User: A tryptophan stands out on the helical face of my target, a C-type lectin domain-containing protein from Ciona intestinalis.

Target: MLLVASSIVVATAEYLVCKSINEVFYSRDINTPHNSTGIRGPPGRPGKRGPTGTVGNPGPVGPPAAVDWDRVETKIRQLVENYTRCSGLIYHGRCIKLIYTAGYGTTKQESENTCHFYNGQLIDIESNEMYDLVYNYVKNAWNSYVDVNLDYVQVWLASTYENNMVRIRNGSSGYVEWYFGYPSSNVDHNVLATTVAIKPIRTRTGMFNIYPSHNRPVPLCEFPL

Starting minibinder: MSGAFSGLSEEEFRQIIQILARIVRDPNNPFYQRLVDILRSEGLTEDQIRDFLDWILAEAAAQ

Modelled complex:
């Protein structure tokens, strides 16, 4: 039984879901861009005390302290295990996975519950580039392991729509690319989903606002690595 | 019993990515082979190891 250190793992439902969707793995060439705020180097350890002297031995501190490898190795193994366990899209330190049982759509609350059951959450879309990557991931995942003949699929997003603004979980403005004819002006249509075209005959795509009890979309979750 | 991701904290993730990036950027780093050995022990092929190292560098640049 592989466990990430100190994780509590719920076995049965997770096993069934993982089995059904983890048989398909998609390209890793979707690695993220790049704009960095470059954080240099690990935090240095203060020299374990060093010193002898009286006061004011800040130490002839050297360079960034040698990393305590034993402590770091445990976290490296955890990162690697999560990375290799991600059968979905890896984006900016997150694993994005479509969670689907054949022929089943969910309300937004049911999809949130599904993601939370696996210690994740519904996806927030941050940018056009992220949307394009996610869109292609969902399309490929659907075509590769779902034996359902659909022209398109719908997936839930975490974002909301109120006062003509799309907002992600932290309250910031969210990225939106509206499906033709959207947004809906009905104030009860306060949550978002996106369409993903599966067959070439389906030429329109995009996001749409709808009521939360709409039950056609499937869960699209993100998990920290 | 595990498929659940057990995420690192945001601070732990940032620290680990930067540590790994320093190792990956310096081919003479004495921890480079230890990193590769960990990746092999987790079952990655040589191509997957290369992809992981590239991902580390991209992720560090994004921070």
């Amino acid at each position: 039984m592989l466990l990430v250190a100190s994780s509590i793992v719920v076995a049965t439902a997770e096993y069934l879901v993982c089995k059904s969707i983890n048989e398909v793995f998609y390209s890793r060439d979707i690695n993220t861009p790049h704009n960095s705020t470059g954080i240099r180097g690990p935090p240095g350890r203060p020299g374990k005390r060093g010193p002898t002297g009286t006061v004011g031995n800040p130490g002839p501190v050297g360079p960034p302290a040698a990393v305590d490898w034993d402590r770091v190795e445990t976290k490296i193994r955890q990162l690697v295990e999560n990375y290799t366990r991600c059968s979905g899209l890896i984006y900016h330190g997150r694993c994005i996975k479509l969670i689907y049982t054949a022929g089943y759509g969910t309300t937004k609350q049911e999809s949130e519950n599904t993601c939370h059951f696996y210690n994740g959450q519904l996806i927030d879309i941050e940018s056009n580039e992220m949307y394009d990557l996610v869109y292609n991931y969902v399309k490929n995942a659907w075509n590769s392991y779902v034996d359902v003949n659909l022209d398109y699929v719908q997936v839930w997003l975490a974002s909301t729509y109120e006062n003509n603004m799309v907002r992600i979980r932290n309250g910031s403005s969210g990225y939106v690319e509206w499906y033709f004819g959207y947004p809906s002006s009905n104030v009860d249509h306060n949550v978002l989903a996106t369409t993903v075209a599966i067959k070439p005959i389906r030429t329109r795509t995009g996001m749409f606002n709808i009521y939360p009890s709409h039950n056609r979309p499937v869960p699209l979750c993100e998990f920290p690595l | 019993m595990s498929g659940a991701f057990s995420g690192l904290s945001e601070e732990e993730f940032r620290q680990i990515i930067q540590i790994l990036a320093r190792i990956v950027r310096d081919p003479n780093n004495p921890f480079y082979q230890r990193l590769v050995d960990i990746l092999r022990s987790e079952g990655l092929t040589e191509d997957q190891i290369r992809d992981f190292l590239d991902w580390i560098l991209a992720e560090a640049a994004a921070q």

How do we judge substitutions?

Advisor: Each step modifies the reference, the best design so far, and is compared with it. All structures and binding outcomes are computed, not measured. Substituted residues are the binder's, and the partners they touch are the target's.

User: Arg34, in helix 2, lies against Trp69 and forms a salt bridge with Glu73. Does Arg34 to Leu reduce affinity?

Advisor: No, predicted affinity seems steady, so the start remains the reference. Leucine only grazes Leu79 in a different pose, which may offset the lost bridge.

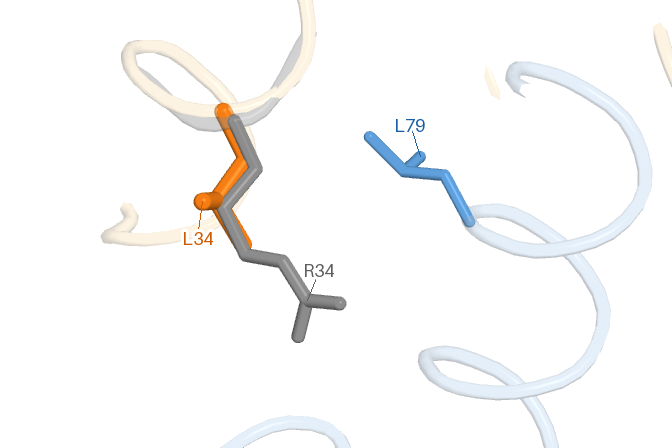
Arg34 to Leu near target Leu79, with the old side chain gray, the new one orange and target residues blue. Each close-up shows one of several predicted models, with close polar atoms joined by dashes; a bond that most other predictions lack is treated as absent in the text.

User: Glu12, in helix 1, pairs with Lys75. What verdict would you give Glu12 to Arg?

Advisor: Neutral; modelled binding is flat. The binder sits differently and arginine finds no lasting partner, suggesting this salt bridge is dispensable.

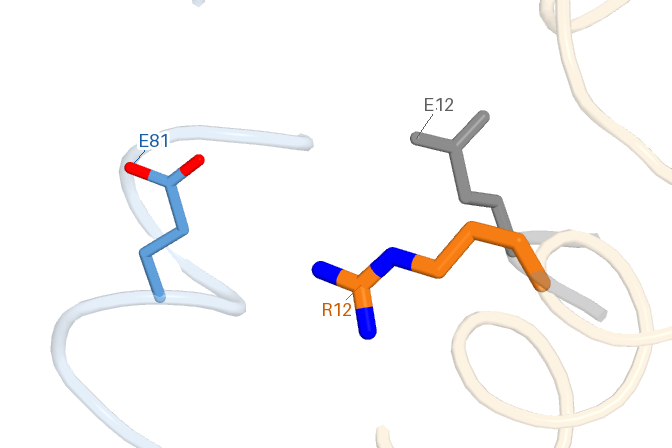
Glu12 to Arg, with target Glu81.

User: Glu42, in helix 2, pairs with Arg77 and touches Val80, close to the like-charged Glu81. Arg22 grazes Pro64, while Gln18 and Ala60 are free. Do Gln18 to Arg, Arg22 to Gln, Glu42 to Ile and Ala60 to Tyr undermine the reference?

Advisor: Yes, they undermine its predicted binding. Isoleucine meets Ile76, Arg77 and Val80 in another pose. The lost salt bridge may matter, but no substitution is isolated.

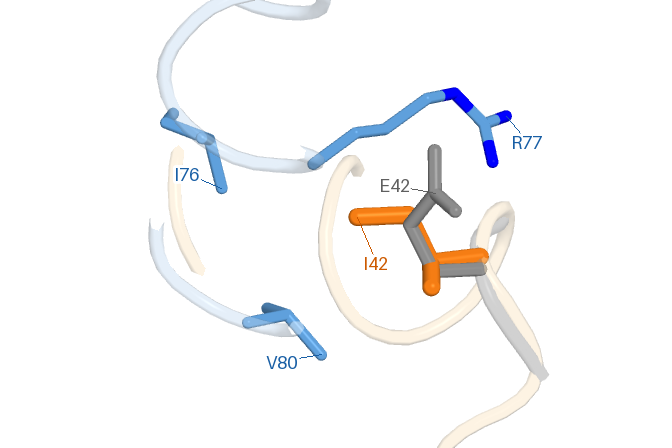
Glu42 to Ile, with target Ile76, Arg77 and Val80.

User: Phe5, in the opening loop, nestles among Asn82, Arg85, Cys86, Cys95 and Phe223. Arg34 holds Trp69 and Glu73, Asp51 brushes Tyr83, and Ala61 is free. What is the expected affinity change for Phe5 to Trp, Arg34 to Glu, Asp51 to Asn and Ala61 to Val?

Advisor: None to speak of. The binder docks differently, with tryptophan against Glu73 and Ile76 and glutamate against Leu79. Individual gains and losses could be cancelling.

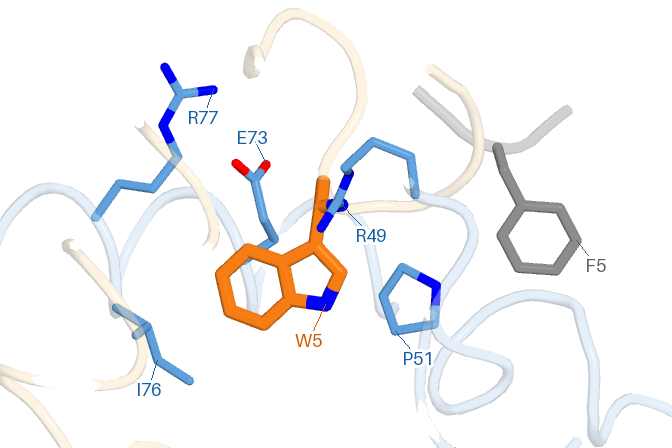
Phe5 to Trp, with target Glu73, Ile76 and Arg77.

User: Phe52, in helix 3, rests on Val80 and Tyr83. Does Phe52 to His reduce affinity?

Advisor: Yes, predicted affinity seems to decrease. Histidine ends up at Trp69 in another pose. Its smaller, more polar ring probably suits the original hydrophobic patch less well.

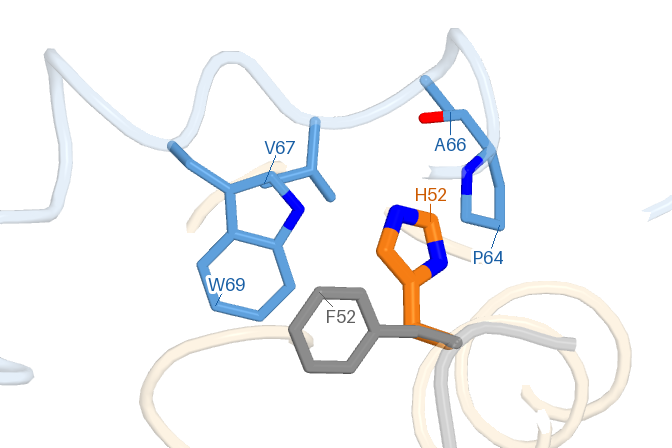
Phe52 to His, with target Val67 and Trp69.

User: Glu59, in helix 3, touches His92 and hydrogen-bonds to the Gly93 backbone; Phe5, Arg22 and Arg34 sit as described. What is your verdict on Phe5 to Thr, Arg22 to Leu, Arg34 to Trp and Glu59 to Ile?

Advisor: Unfavourable; computed binding falls sharply, and no reliable pose emerges. Removing the ring from the Phe5 pocket is one plausible cause among several.

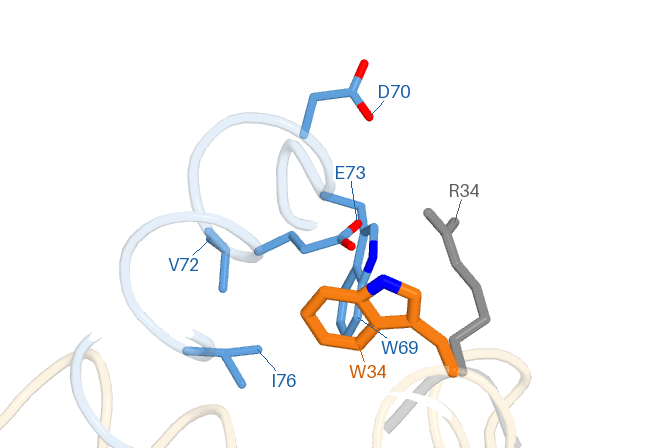
Arg34 to Trp, overlaid on the reference pose near target Trp69 and Glu73.

User: Trp55, in helix 3, spans Leu79, Tyr83, Ile90 and Leu225. The Ser6 backbone bonds to Gln78 and Asn82, Leu39 touches Val80, and Ala61 is free. Do Ser6 to Asp, Leu39 to Ala, Trp55 to Gln and Ala61 to Glu undermine the reference?

Advisor: Yes, severely, in the prediction. The binder cannot be placed with confidence, perhaps because so much hydrophobic surface disappears.

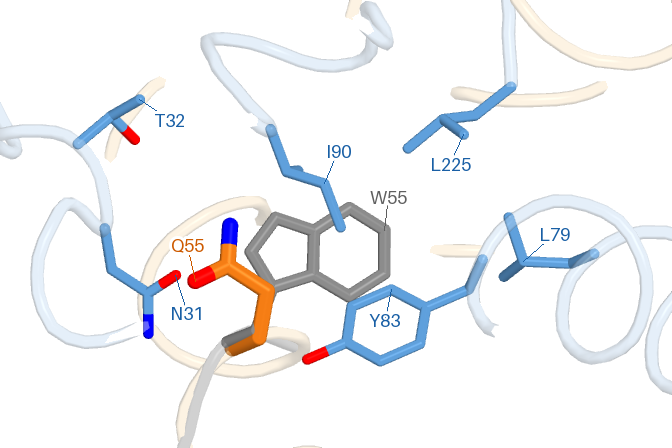
Trp55 to Gln, overlaid on the reference pose near target Leu79, Tyr83 and Ile90.

User: Ser2, in the opening loop, has no stable partner. What affinity change is expected for Ser2 to Trp?

Advisor: Essentially none is predicted. The pose shifts and tryptophan reaches Lys97 and Phe223, so added contact apparently need not help.

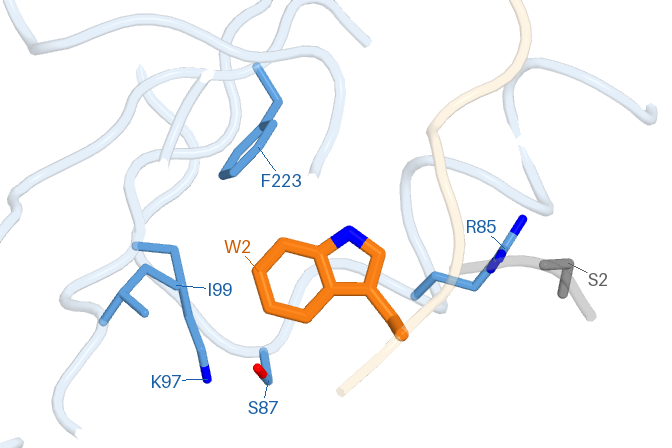
Ser2 to Trp, with target Lys97 and Phe223.

User: Gln18, in helix 1, also lacks a partner. Does Gln18 to Lys reduce affinity?

Advisor: Yes, predicted affinity seems to drop steeply. The pose changes, yet lysine makes no lasting contact either, so the contacts do not explain the loss.

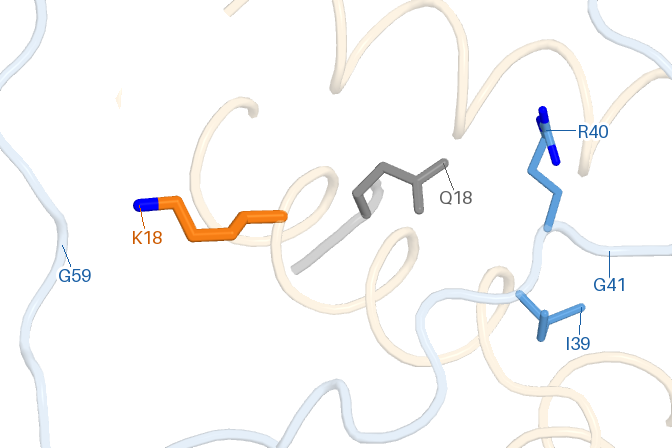
Gln18 to Lys, with target Ile39, Arg40 and Gly41.

User: What verdict would you give Trp55 to Ile, at the patch around Leu79 and Tyr83?

Advisor: Unfavourable; modelled binding goes far down, with no dependable pose. Isoleucine is hydrophobic too, so the patch probably needs the breadth of the indole ring.

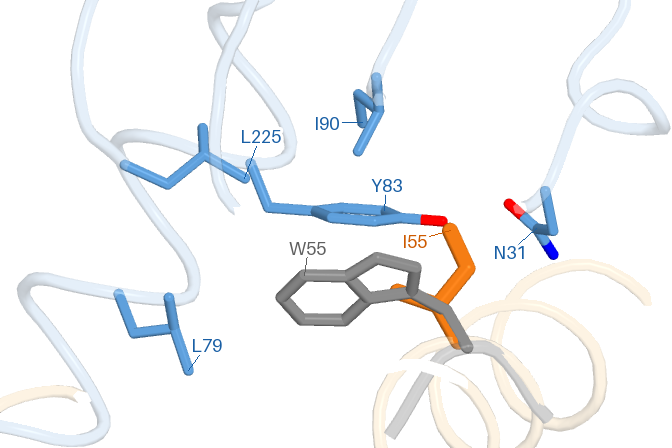
Trp55 to Ile, overlaid on the reference pose near target Leu79, Tyr83 and Leu225.

User: Gly3 and Gln15 are free, Glu42 pairs with Arg77, and Trp55 covers that patch. Do Gly3 to His, Gln15 to Leu, Glu42 to Gln and Trp55 to Leu undermine the reference?

Advisor: Yes, predicted binding is far weaker and the placement uncertain. Losing Trp55 is the likeliest cause, given the isoleucine result, though the others may contribute.

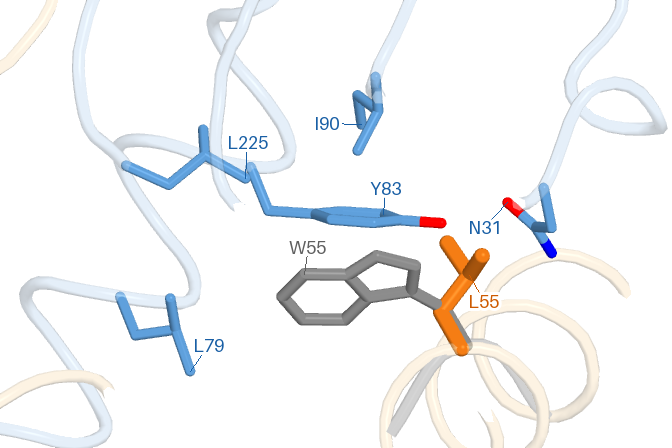
Trp55 to Leu, overlaid on the reference pose near target Tyr83, Ile90 and Leu225.

User: Back at the unengaged Ser2, what is the expected affinity change for Ser2 to Lys?

Advisor: A predicted increase, and this variant becomes the reference. The pose shifts and lysine merely brushes Asn119, too little contact to explain the gain.

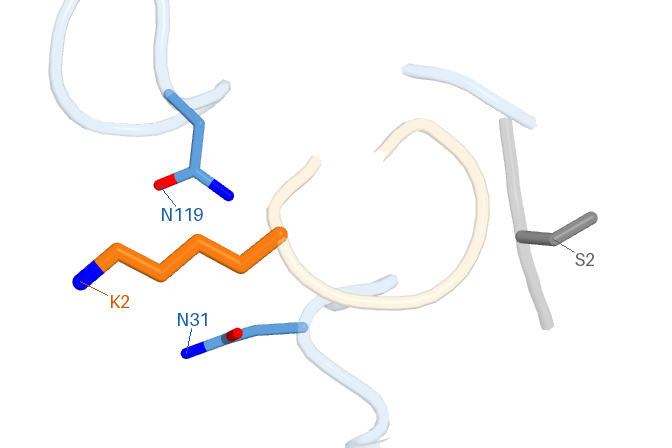
Ser2 to Lys, with target Asn31 and Asn119.

User: In helix 1, Phe13 touches Leu79 and Gly93, and Leu20 touches Ile76. Met1 is free, and Ser6 bonds to Gln78 and Asn82. Do Met1 to Asn, Ser6 to Lys, Phe13 to His and Leu20 to Phe reduce affinity?

Advisor: Yes, computed affinity seems to decrease greatly, leaving no trustworthy pose. Disturbed hydrophobic packing along helix 1 is one possible reason.

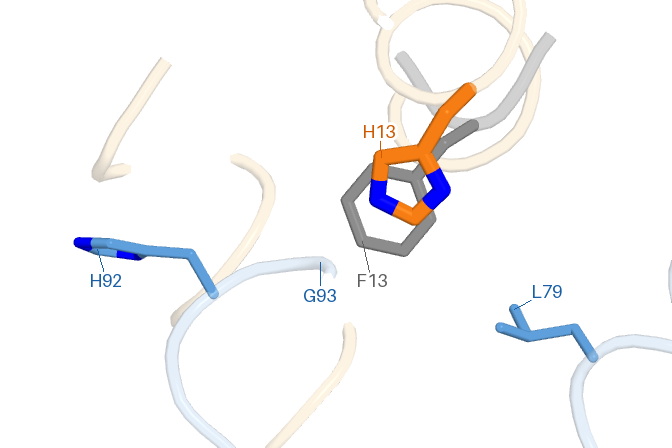
Phe13 to His, overlaid on the reference pose near target Leu79, His92 and Gly93.

User: Lys2 brushes Asn119, Leu8 touches Lys75 and bonds to the Leu225 backbone, Arg34 holds Trp69 and Glu73, and Ile38 lies against Glu73, Ile76 and Arg77. Your verdict on Lys2 to Arg, Leu8 to Arg, Arg34 to Lys and Ile38 to Arg?

Advisor: Unfavourable; predicted binding plunges, and no pose is convincing. Arginines replacing hydrophobic residues may be repelled by the target's Lys75 and Arg77.

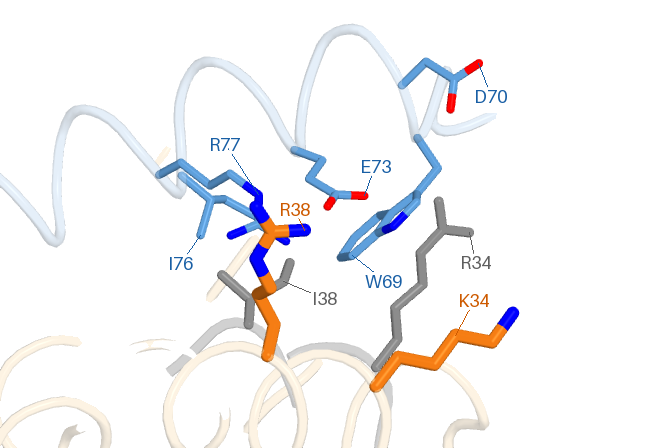
Ile38 to Arg and Arg34 to Lys, overlaid on the reference pose near target Trp69, Glu73 and Arg77.

User: Does Met1 to Asn alone, at the binder's free tip, undermine the reference?

Advisor: Yes, it undermines modelled binding. Asparagine stays unengaged, while a shift brings the binder's Lys2 against Phe117 and its Leu8 against Leu79. These contacts leave the loss unexplained.

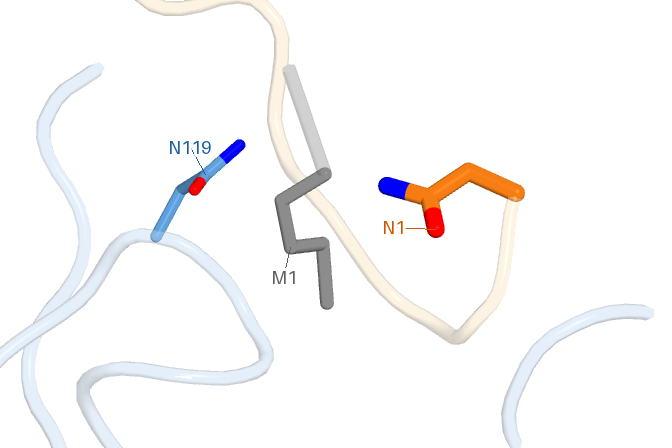
Met1 to Asn, with target Asn119.

User: Met1 is free, the Ala4 backbone bonds to Arg85, Phe13 touches Leu79 and Gly93, and Glu42 holds Arg77 and Val80. What affinity change is expected for Met1 to Asn, Ala4 to Gly, Phe13 to Tyr and Glu42 to His?

Advisor: An increase is predicted, and all four enter the reference. In a shifted pose, glycine bonds backbone to backbone with Tyr118, tyrosine keeps the old partners, and histidine lies against Val80 and Glu81. The binder's Leu8 loses its bond to Leu225. Added loop flexibility or less repulsion from Glu81 may help, but neither is isolated.

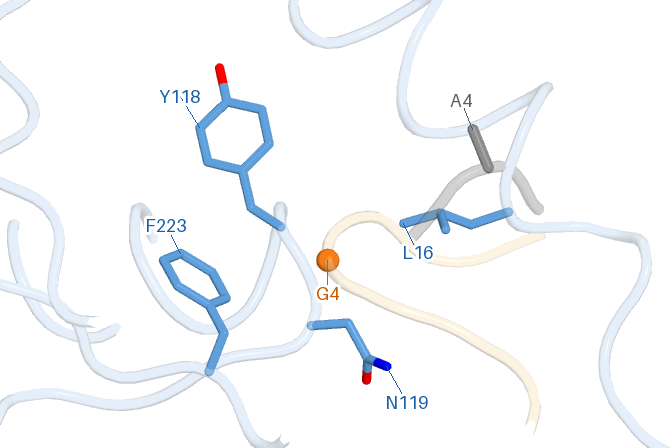
Ala4 to Gly, with target Tyr118, Asn119 and Phe223.

User: Phe5 now touches Asn82, Arg85, Cys86, Cys95, Phe223 and Leu225. Does Phe5 to Trp alone reduce affinity?

Advisor: No, predicted affinity seems to increase, giving a new reference. Tryptophan keeps the pocket, trading Leu225 for Pro224. Its backbone hydrogen-bonds to Tyr118 and Asn119, and its ring NH to the Pro224 backbone. The binder's Gly4 releases Tyr118, while its Leu8 regains the Leu225 bond.

A larger ring that donates a hydrogen bond probably suits this pocket. Earlier, alongside other substitutions, the same tryptophan lay elsewhere and the variant gained nothing, so context seems to matter.

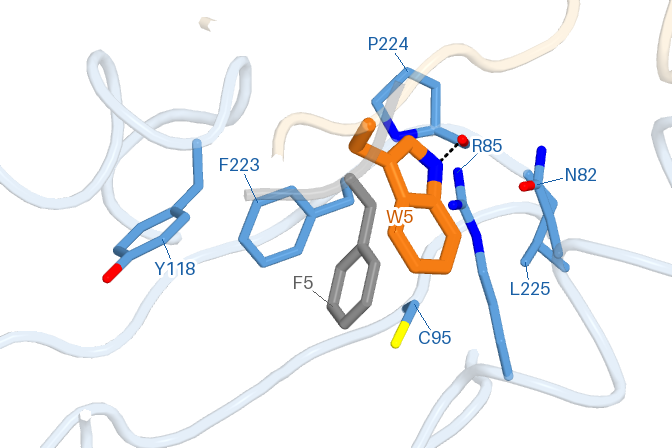
Phe5 to Trp, with target Asn82, Arg85, Tyr118, Phe223 and Pro224.

User: Lys2 is now free, and Gly4 skims Arg85, Tyr118 and Asn119. Leu8 holds Lys75, Gln78 and Leu225, and Ile16 touches Lys75 and Ile76. What is your verdict on Lys2 to Asp, Gly4 to Asp, Leu8 to Asp and Ile16 to Leu?

Advisor: Unfavourable; computed binding goes down. No aspartate finds a stable partner, the new leucine meets Lys75 and Leu79, and the binder's Trp5 loses Asn82, Arg85 and Cys86. An acidic loop lacking Leu8 may seat poorly.

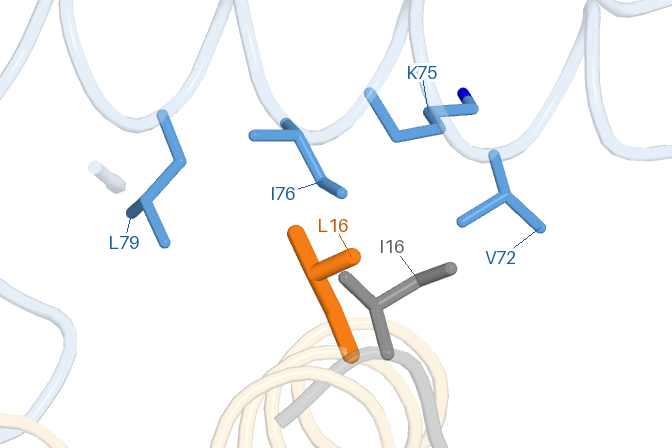
Ile16 to Leu, with target Lys75, Ile76 and Leu79.

User: Which design is best overall?

Advisor: This one, predicted to bind far better than the start: NKGGWSGLSEEEYRQIIQILARIVRDPNNPFYQRLVDILRSHGLTEDQIRDFLDWILAEAAAQ

It carries Met1 to Asn, Ser2 to Lys, Ala4 to Gly, Phe5 to Trp, Phe13 to Tyr and Glu42 to His.

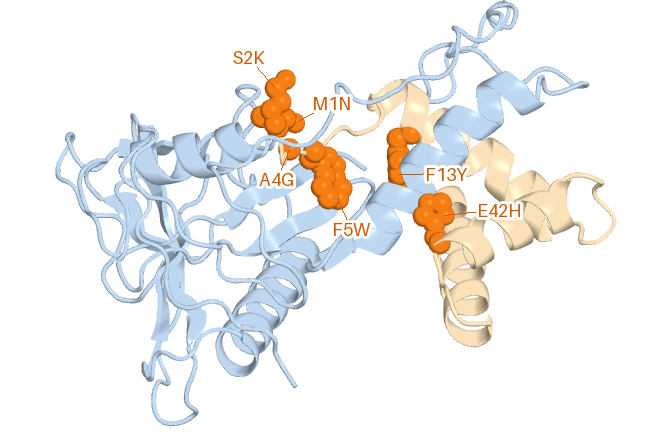
The final complex, with the target pale blue, the binder pale orange and side chains that differ from the start as orange spheres.

User: What does this target want from a binder?

Advisor: The predictions favour large aromatic anchors: Trp5 in the target pocket around Cys95 and Phe223, Trp55 across Leu79, Tyr83, Ile90 and Leu225, and Phe52 on Val80 and Tyr83.

Around these, the binder's hydrophobic Leu8, Ile16, Leu20, Ile38 and Leu39 line the target helix, its Ile23, Phe31 and Arg34 meet the target's Trp69, and its opening loop supplies backbone hydrogen bonds. Lys2 is favoured individually, but Gly4, Tyr13 and His42 only as part of a group. The salt bridges from Glu12 and Arg34 each appear replaceable.

The predictions argue against shrinking Trp55, or placing histidine at binder position 52 or lysine at 18. Less certainly, because those substitutions come in groups, they also discourage charges in place of Leu8 or Ile38.